Nanobody variants against ribonuclease P protein component

The target was the ribonuclease P protein component of an uncultured Campylobacter sp., possibly a single domain of it.

Target sequence: MSTISDAFEFSELYKNANKWHCVGVIIFYLPCDEMKVAFVASKKVGKSVLRNRAKRLLRVVFSSLSDTLSVGKYAFVAKSDFKDLDYLTFKKNVIWGLKKLKCLDPCV

Starting nanobody, numbered sequentially like the target: EVQLVESGGGLVQAGGSLRLSCVASGITSSLDYAAWYRQPPGNERDWVATINPEFIAYADSVKGRFTVSRDNAKNTLYLQMNSLEPEDTATYYCWDQEEDIWGQGTLVTVSS

Predicted complex (target, then binder):
């Protein structure tokens, strides 16, 4: 699993990807032949402790699902309302967003 | 086009109840994927509750006191607020998650 780190690649992803607004996170998914991911938390999310927690939780949730996800490029962008979520609610929101984007198998 | 209108806010004594409504009009939005947020005076907007076809979730501060529900026939989202506390004082907003649009808000003031 490669990481998206190039500014041009991010720009193309945000411009062209399908997206879903969850509570706490925005999910971007672009179907393609590469499997890449980025976890983003800007200063709008809050202090560095909260931003780092958001990225860590996103990595945990993504890792638990990676074998069931469709091939493509993913970006998970934490929102300021991330602060209001516990882990289980956050995970539910991410899973639903991935199902709405049709990149996660609705069966188990 | 799509507009969300909250109503039902007002002044209520601590321990009381209010029922907020959010009506979607214009384009057919079912509010199947929706949420309530609130903004206390001078503070950031906080998440309160989420409803979608697979689950309902609440912020810890409102669990057991607030109930979100939906009436698809009326295209209306509800927030039943019981056991209100002064810290529940805020402008309450509904959010249509599919359209990423917000209502204008309805003010709830809980007096001690």
């Amino acid at each position: 699993m490669s990481t998206i780190s190039d500014a041009f690649e991010f720009s193309e992803l945000y411009k062209n990807a399908n997206k879903w607004h969850c509570v706490g996170v925005i999910i971007f998914y672009l179907p393609c032949d590469e499997m890449k991911v980025a976890f983003v938390a800007s200063k709008k999310v809050g202090k560095s402790v909260l931003r780092n927690r958001a990225k860590r939780l996103l990595r945990v949730v993504f890792s638990s699902l990676s074998d069931t996800l469709s091939v493509g490029k993913y970006a998970f962008v934490a929102k300021s309302d991330f602060k209001d979520l516990d882990y289980l609610t956050f995970k539910k929101n991410v899973i639903w967003g991935l199902k709405k984007l049709k990149c996660l198998d609705p069966c188990v | 086009e799509v507009q969300l209108v909250e109503s039902g806010g007002g002044l209520v004594q601590a321990g009381g109840s209010l029922r907020l409504s959010c009506v979607a009009s214009g384009i057919t939005s079912s509010l199947d994927y929706a949420a309530w947020y609130r903004q206390p005076p001078g503070n950031e907007r906080d998440w309160v509750a989420t409803i979608n076809p697979e689950f309902i979730a609440y912020a810890d501060s409102v669990k057991g006191r607030f109930t979100v529900s939906r009436d698809n026939a009326k295209n209306t989202l509800y927030l039943q607020m019981n056991s209100l506390e002064p810290e529940d004082t805020a402008t309450y907003y509904c959010w249509d998650q599919e359209e990423d649009i917000w209502g204008q808000g309805t003010l709830v003031t809980v007096s001690s």

All structures and binding effects described here were predicted by computation, and none was measured in a laboratory.

The first variant combined Y33F in CDR1 with E54I in CDR2, which pushed predicted binding far below the starting design, the initial reference. Y33 had rested against the target's W20, W96 and K100, while E54 had touched target W96 and formed a salt bridge with K99. Without the hydroxyl and the negative charge, the binder could not be placed reliably, though either replacement might have been responsible.

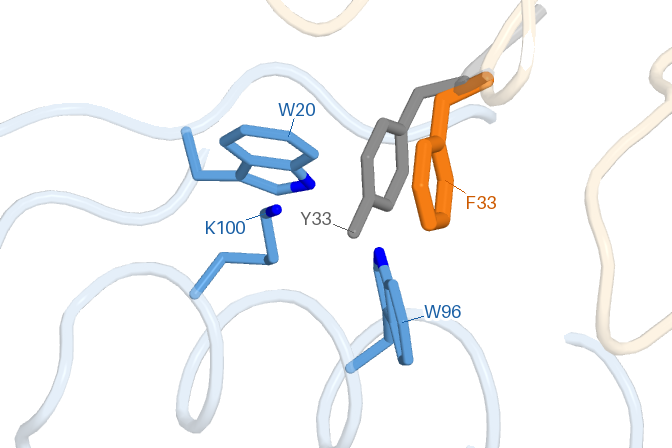
Y33F near target W20, W96 and K100, with the old side chain in gray, the new one in orange and target residues in blue. The close-ups each come from a single predicted structure, whose polar contacts are dashed; the text counts only contacts that most of the models share.

Against the reference, W95H in CDR3 likely lost heavily on binding. The tryptophan had lain against H21 and C22 on a target strand. Histidine is smaller and more polar, so it probably could not cover the same surface, and no dependable binding arrangement emerged.

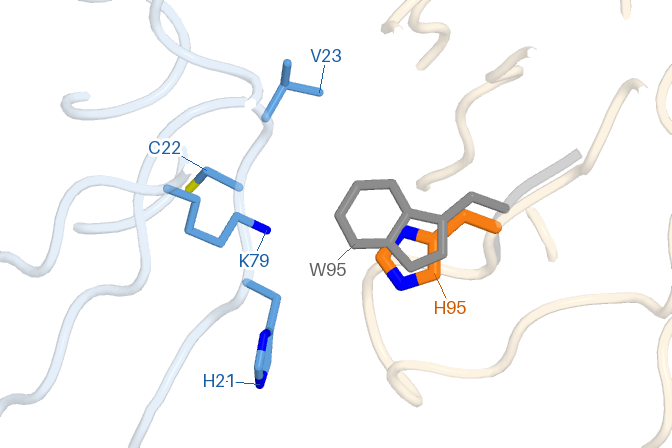
W95H beside target H21, C22, V23 and K79.

The binder was changed by F55W in CDR2 and W95L. What followed for predicted binding was severe impairment. F55 had leaned on the target's helical K92, N93 and W96, and W95 on its H21 and C22. Enlarging one ring while removing the other left the binder's position uncertain, and the two effects could not be separated.

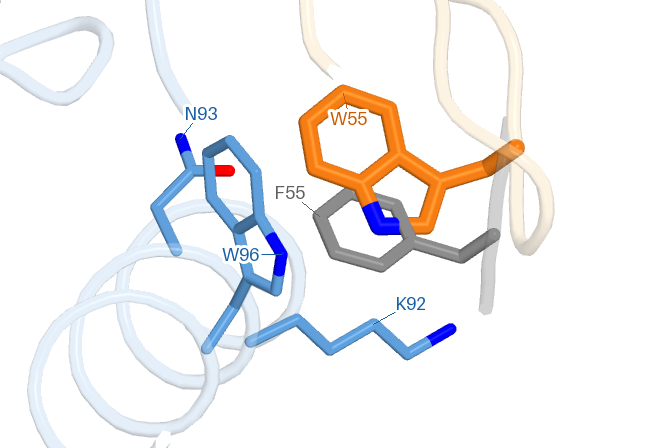
F55W beside target K92, N93 and W96.

Basically, E98T with D100S in CDR3 pushed modelled binding sharply downward. E98 had contacted target W20, and D100 target H21. Both replacements shortened a side chain and removed a negative charge, which may have mattered against this lysine-rich target. The resulting complex was too uncertain to interpret.

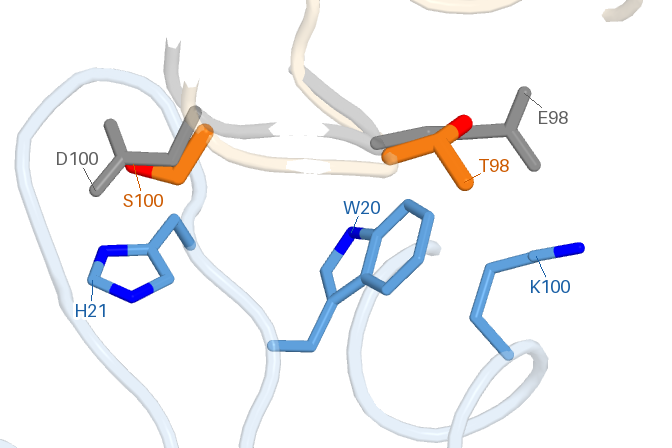
E98T and D100S with target W20, H21 and K100.

Against the reference, D32N in CDR1 with Q97N in CDR3 likely won on binding. Position 32 had no steady target contact in either form. Q97 had touched target W20 and H21 and hydrogen-bonded to the H21 backbone. The shorter N97 kept that bond and the W20 contact, and added a hydrogen bond to W20.

The binder's Y33 also traded contacts with target W20 and K100 for contact with V23 and hydrogen bonds to the V23 backbone and N93. These bonds plausibly helped, although neither replacement was tested alone. Both were carried into the new reference.

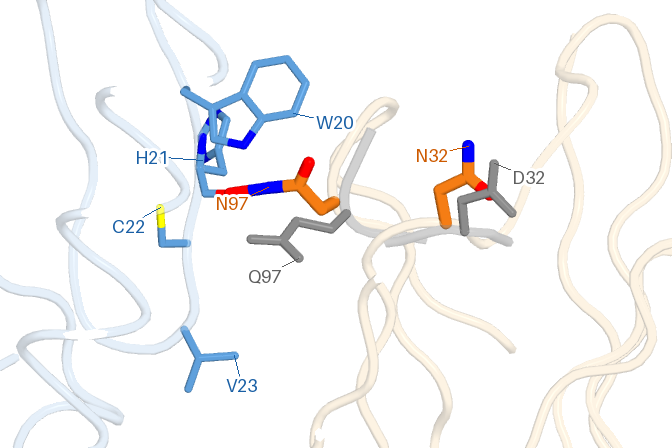
Q97N and D32N with target W20, H21, C22 and V23.

Next came F55S, and what followed for predicted binding was a major loss. In the reference, the phenyl ring lay against target K92 and N93. Serine offers almost none of that nonpolar surface, which may be why the binder no longer settled into a clear position.

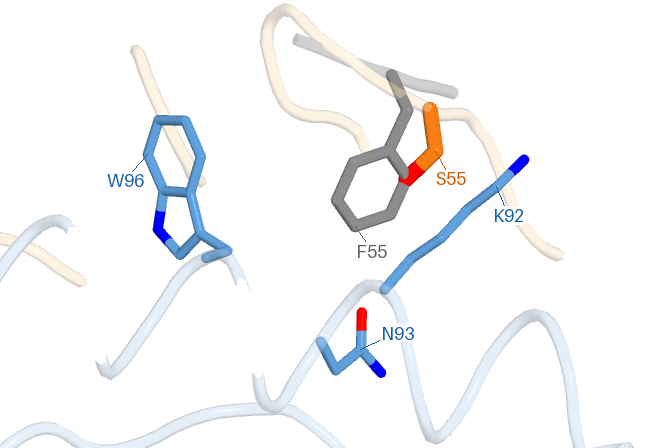
F55S beside target K92, N93 and W96.

Basically, T50S in CDR2 left computed binding about where it was. T50 had packed against V23 in a target loop, whereas serine, one methyl group smaller, only grazed it. That contact apparently contributed little, and the reference kept threonine.

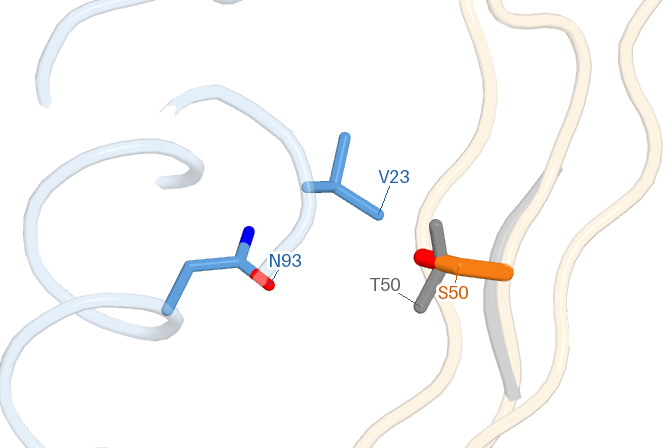
T50S with target V23 and N93.

Against the reference, N52D in CDR2 likely lost by a wide margin. N52 had rested on target W96, and the variant gave no trustworthy complex. Aspartate has nearly the same shape, so the cost probably came from putting a charge against the ring or from losing the amide's hydrogen-bond donor.

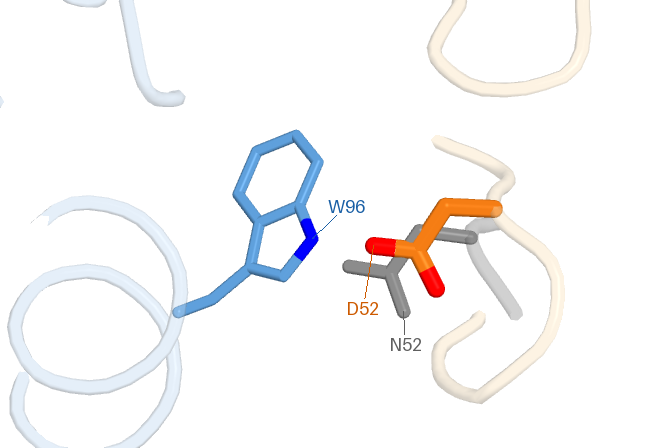
N52D beside target W96.

The binder was then given F55M, with a steep fall in predicted binding as the result. The binder's placement became unclear once the ring against target K92 and N93 was gone. Methionine is hydrophobic but flexible, which suggested that this spot needed a flat, rigid shape as well as nonpolar character.

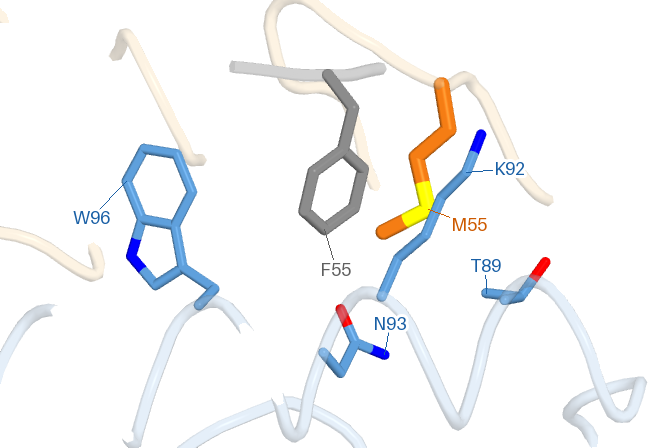
F55M with target T89, K92, N93 and W96.

Pairing N52R with F55S drove expected binding far downward. N52 had contacted target W96, and F55 target K92 and N93, but the variant could not be positioned with confidence. F55S had already been very damaging alone, so this said little about arginine at 52.

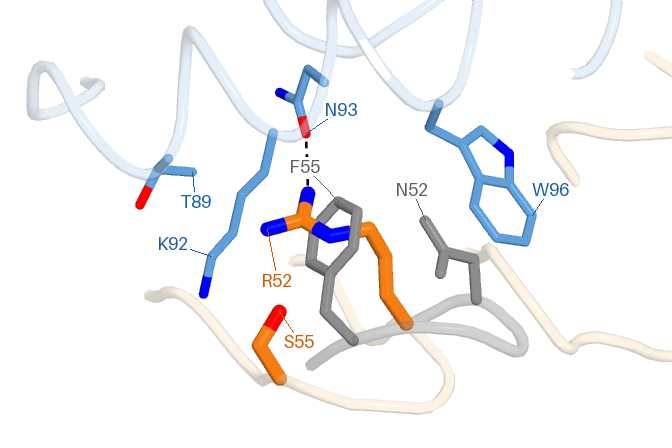
N52R and F55S with target T89, K92, N93 and W96.

Compared with the reference, E54R likely bound far more weakly. E54 had touched target W96 and paired with K99. Arginine turned an attraction to that lysine into a probable repulsion, a reasonable explanation for the lack of a well-defined complex.

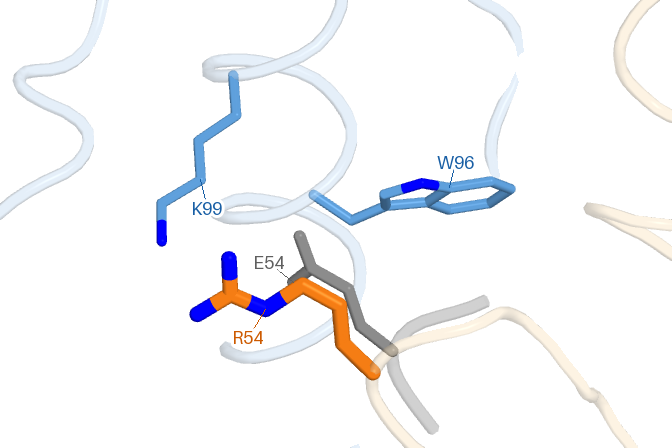
E54R beside target W96 and K99.

The binder was changed by Y33N and N52R, and modelled binding suffered greatly. Y33 had contacted target V23 and W96 and hydrogen-bonded to N93 and the V23 backbone, while N52 had also touched W96. Asparagine may have been too short for those bonds, or arginine too bulky and positive. With no reliable placement, the cause stayed open.

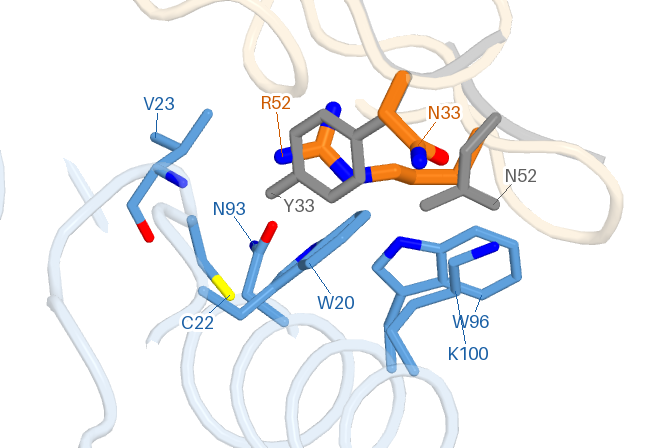
Y33N and N52R laid onto the earlier design's pose, with target W20, C22, V23, N93, W96 and K100.

Basically, N97Q with D100N pushed predicted binding downward. Q97 still touched target W20 and bonded to the H21 backbone, but lost the hydrogen bond to W20. N100 kept its contact with target H21 and gained a hydrogen bond there, while Y33 lost its hold on target V23 and N93. This fitted a preference for the shorter amide at 97, although the charge lost at 100 could also have counted.

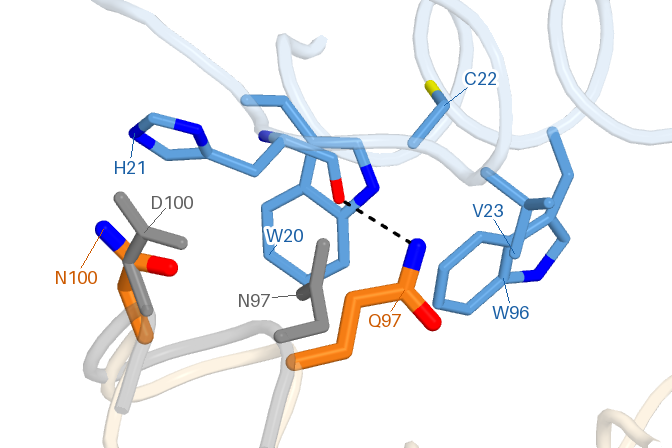
N97Q and D100N with target W20, H21, C22, V23 and W96.

Against the reference, P53D in CDR2 likely won by a large margin. Proline had simply rested on target W96. Aspartate hydrogen-bonded to that tryptophan and formed a salt bridge with target K100, and framework W47 picked up contact with target T89. The carboxylate seemed well matched to an indole NH with a lysine one helical turn away. This variant became the reference.

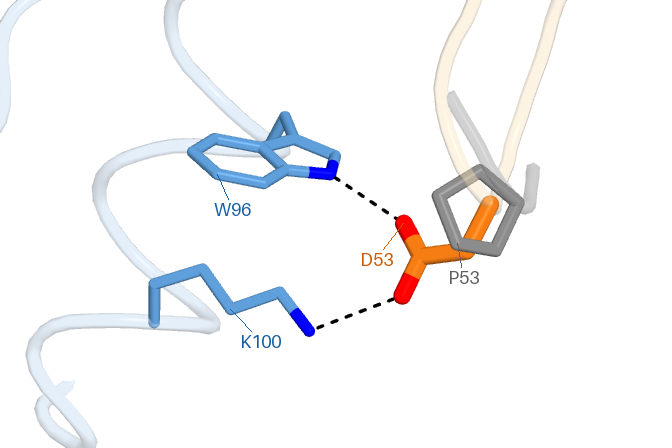
P53D beside target W96 and K100.

The binder next received L31G and Y33G in CDR1, and predicted binding improved. L31 had made no lasting contact, and G31 just brushed target K100. G33 only skimmed target W96, giving up the tyrosine's packing on C22 and V23 and its hydrogen bonds to V23 and N93. Target W20 gained contact with the binder's N32 and lost it with E98.

The contacts did not readily explain the gain, though the glycines may have let CDR1 settle more comfortably. Both were kept in the new reference.

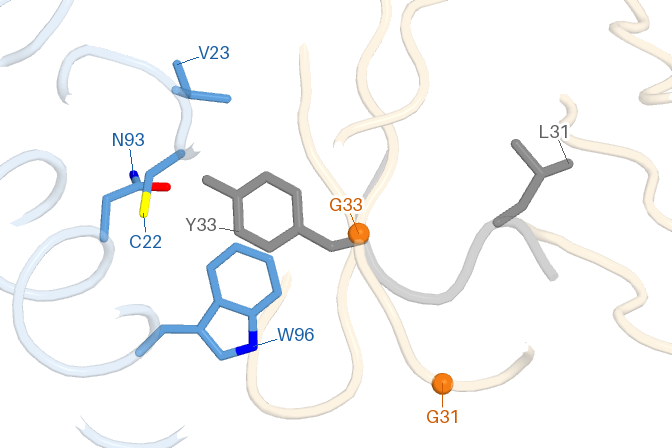
Y33G and L31G with target C22, V23, N93 and W96.

Together, D53Y and W95V sent computed binding steeply downward. They removed D53's hydrogen bond to target W96 and salt bridge to K100, along with the large ring against target H21 and C22. No credible complex was obtained, and earlier single replacements suggested that either loss could have been costly.

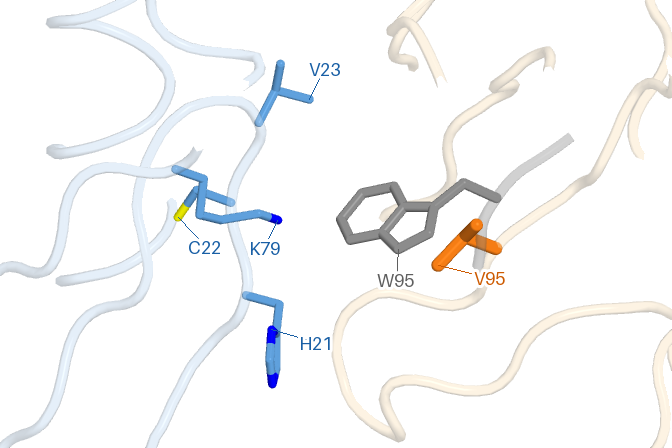
W95V with target H21, C22, V23 and K79.

Against the reference, F55R likely lost badly on binding. F55 had been lying against target K92, N93 and W96, and with arginine the binder found no clear seat. As with serine and methionine, the missing phenyl ring was the probable cause, perhaps compounded by a positive charge near K92.

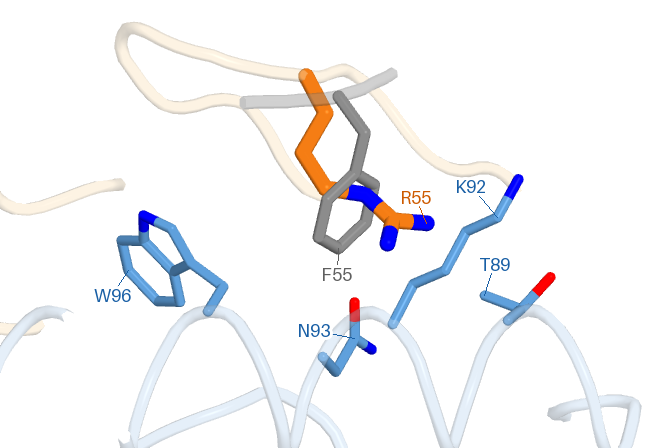
F55R with target T89, K92, N93 and W96.

The binder was changed by G33S and D100G. What followed was a large predicted impairment. S33 made fuller contact with target W96 than glycine had, but G100 scarcely reached target H21, where aspartate had packed. N32 also lost target W20, and framework E44 and R45 lost their contact and backbone hydrogen bond, respectively, with target K83. Either replacement might have shifted the binder.

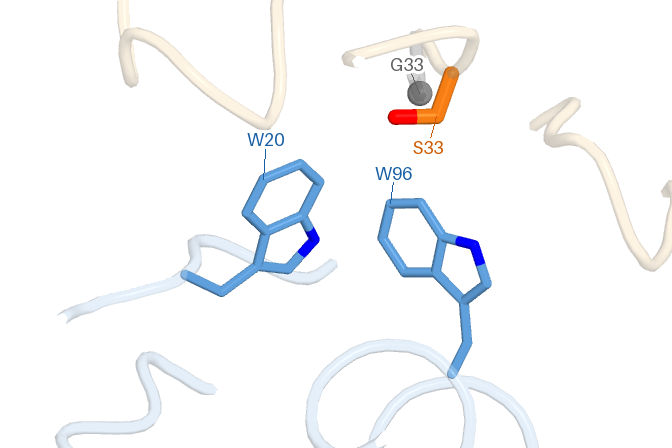
G33S beside target W20 and W96.

Basically, G33V with N52M pushed expected binding far downward. V33 made no steady contact where glycine had grazed target W96, while M52 kept the W96 contact and added N93. N97 gained packing on target H21 and E98 on W20, but E54 came off target W96, and E44 and R45 lost K83. The added bulk may have tilted the binder, though neither replacement was isolated.

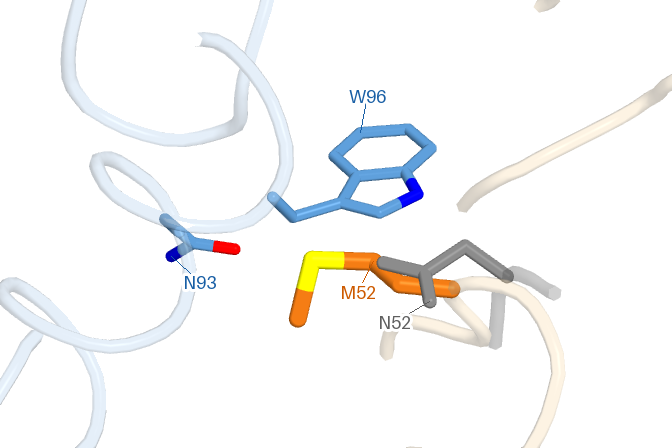
N52M beside target N93 and W96.

The best design overall carried L31G, D32N, Y33G, P53D and Q97N. It was predicted to bind far better than the start, with a confidently modelled interface.

Final sequence: EVQLVESGGGLVQAGGSLRLSCVASGITSSGNGAAWYRQPPGNERDWVATINDEFIAYADSVKGRFTVSRDNAKNTLYLQMNSLEPEDTATYYCWDNEEDIWGQGTLVTVSS

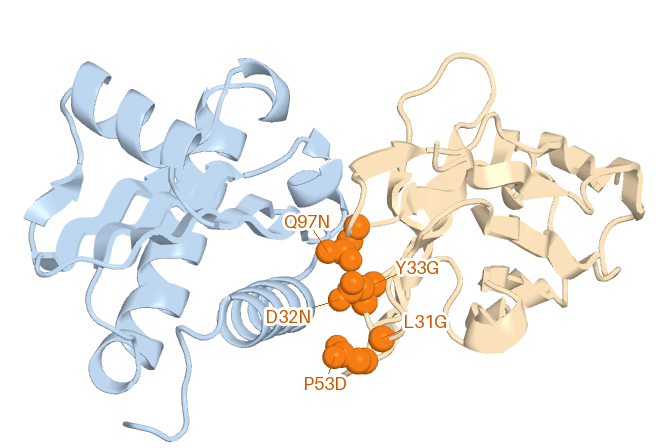
The whole final complex, with the target in pale blue, the binder in pale orange and side chains that differ from the start as orange spheres.

The predictions favored a CDR2 fitted closely around target W96: a neutral amide at 52, acidic residues at 53 and 54 facing target K100 and K99, and phenylalanine at 55 against target K92, N93 and W96. On the target strand from W20 to C22, they favored tryptophan at binder position 95 and, less certainly, asparagine at 97 and aspartate at 100. In CDR1, glycines at 31 and 33 were favored as a pair, with N32 touching target W20.

The framework supplied further contacts that were never varied. Y37 hydrogen-bonded to target D81, residues E44 to D46 engaged target K83, and W47 covered target V23, D84, L85 and T89. Position 50 tolerated serine as well as threonine.

The predictions argued against arginine at 54 or 55, aspartate at 52, and giving up the rings at 55 or 95. Restoring a side chain at 33 or removing the acid at 100 also fared poorly, but only alongside other replacements, so those cautions were less firm.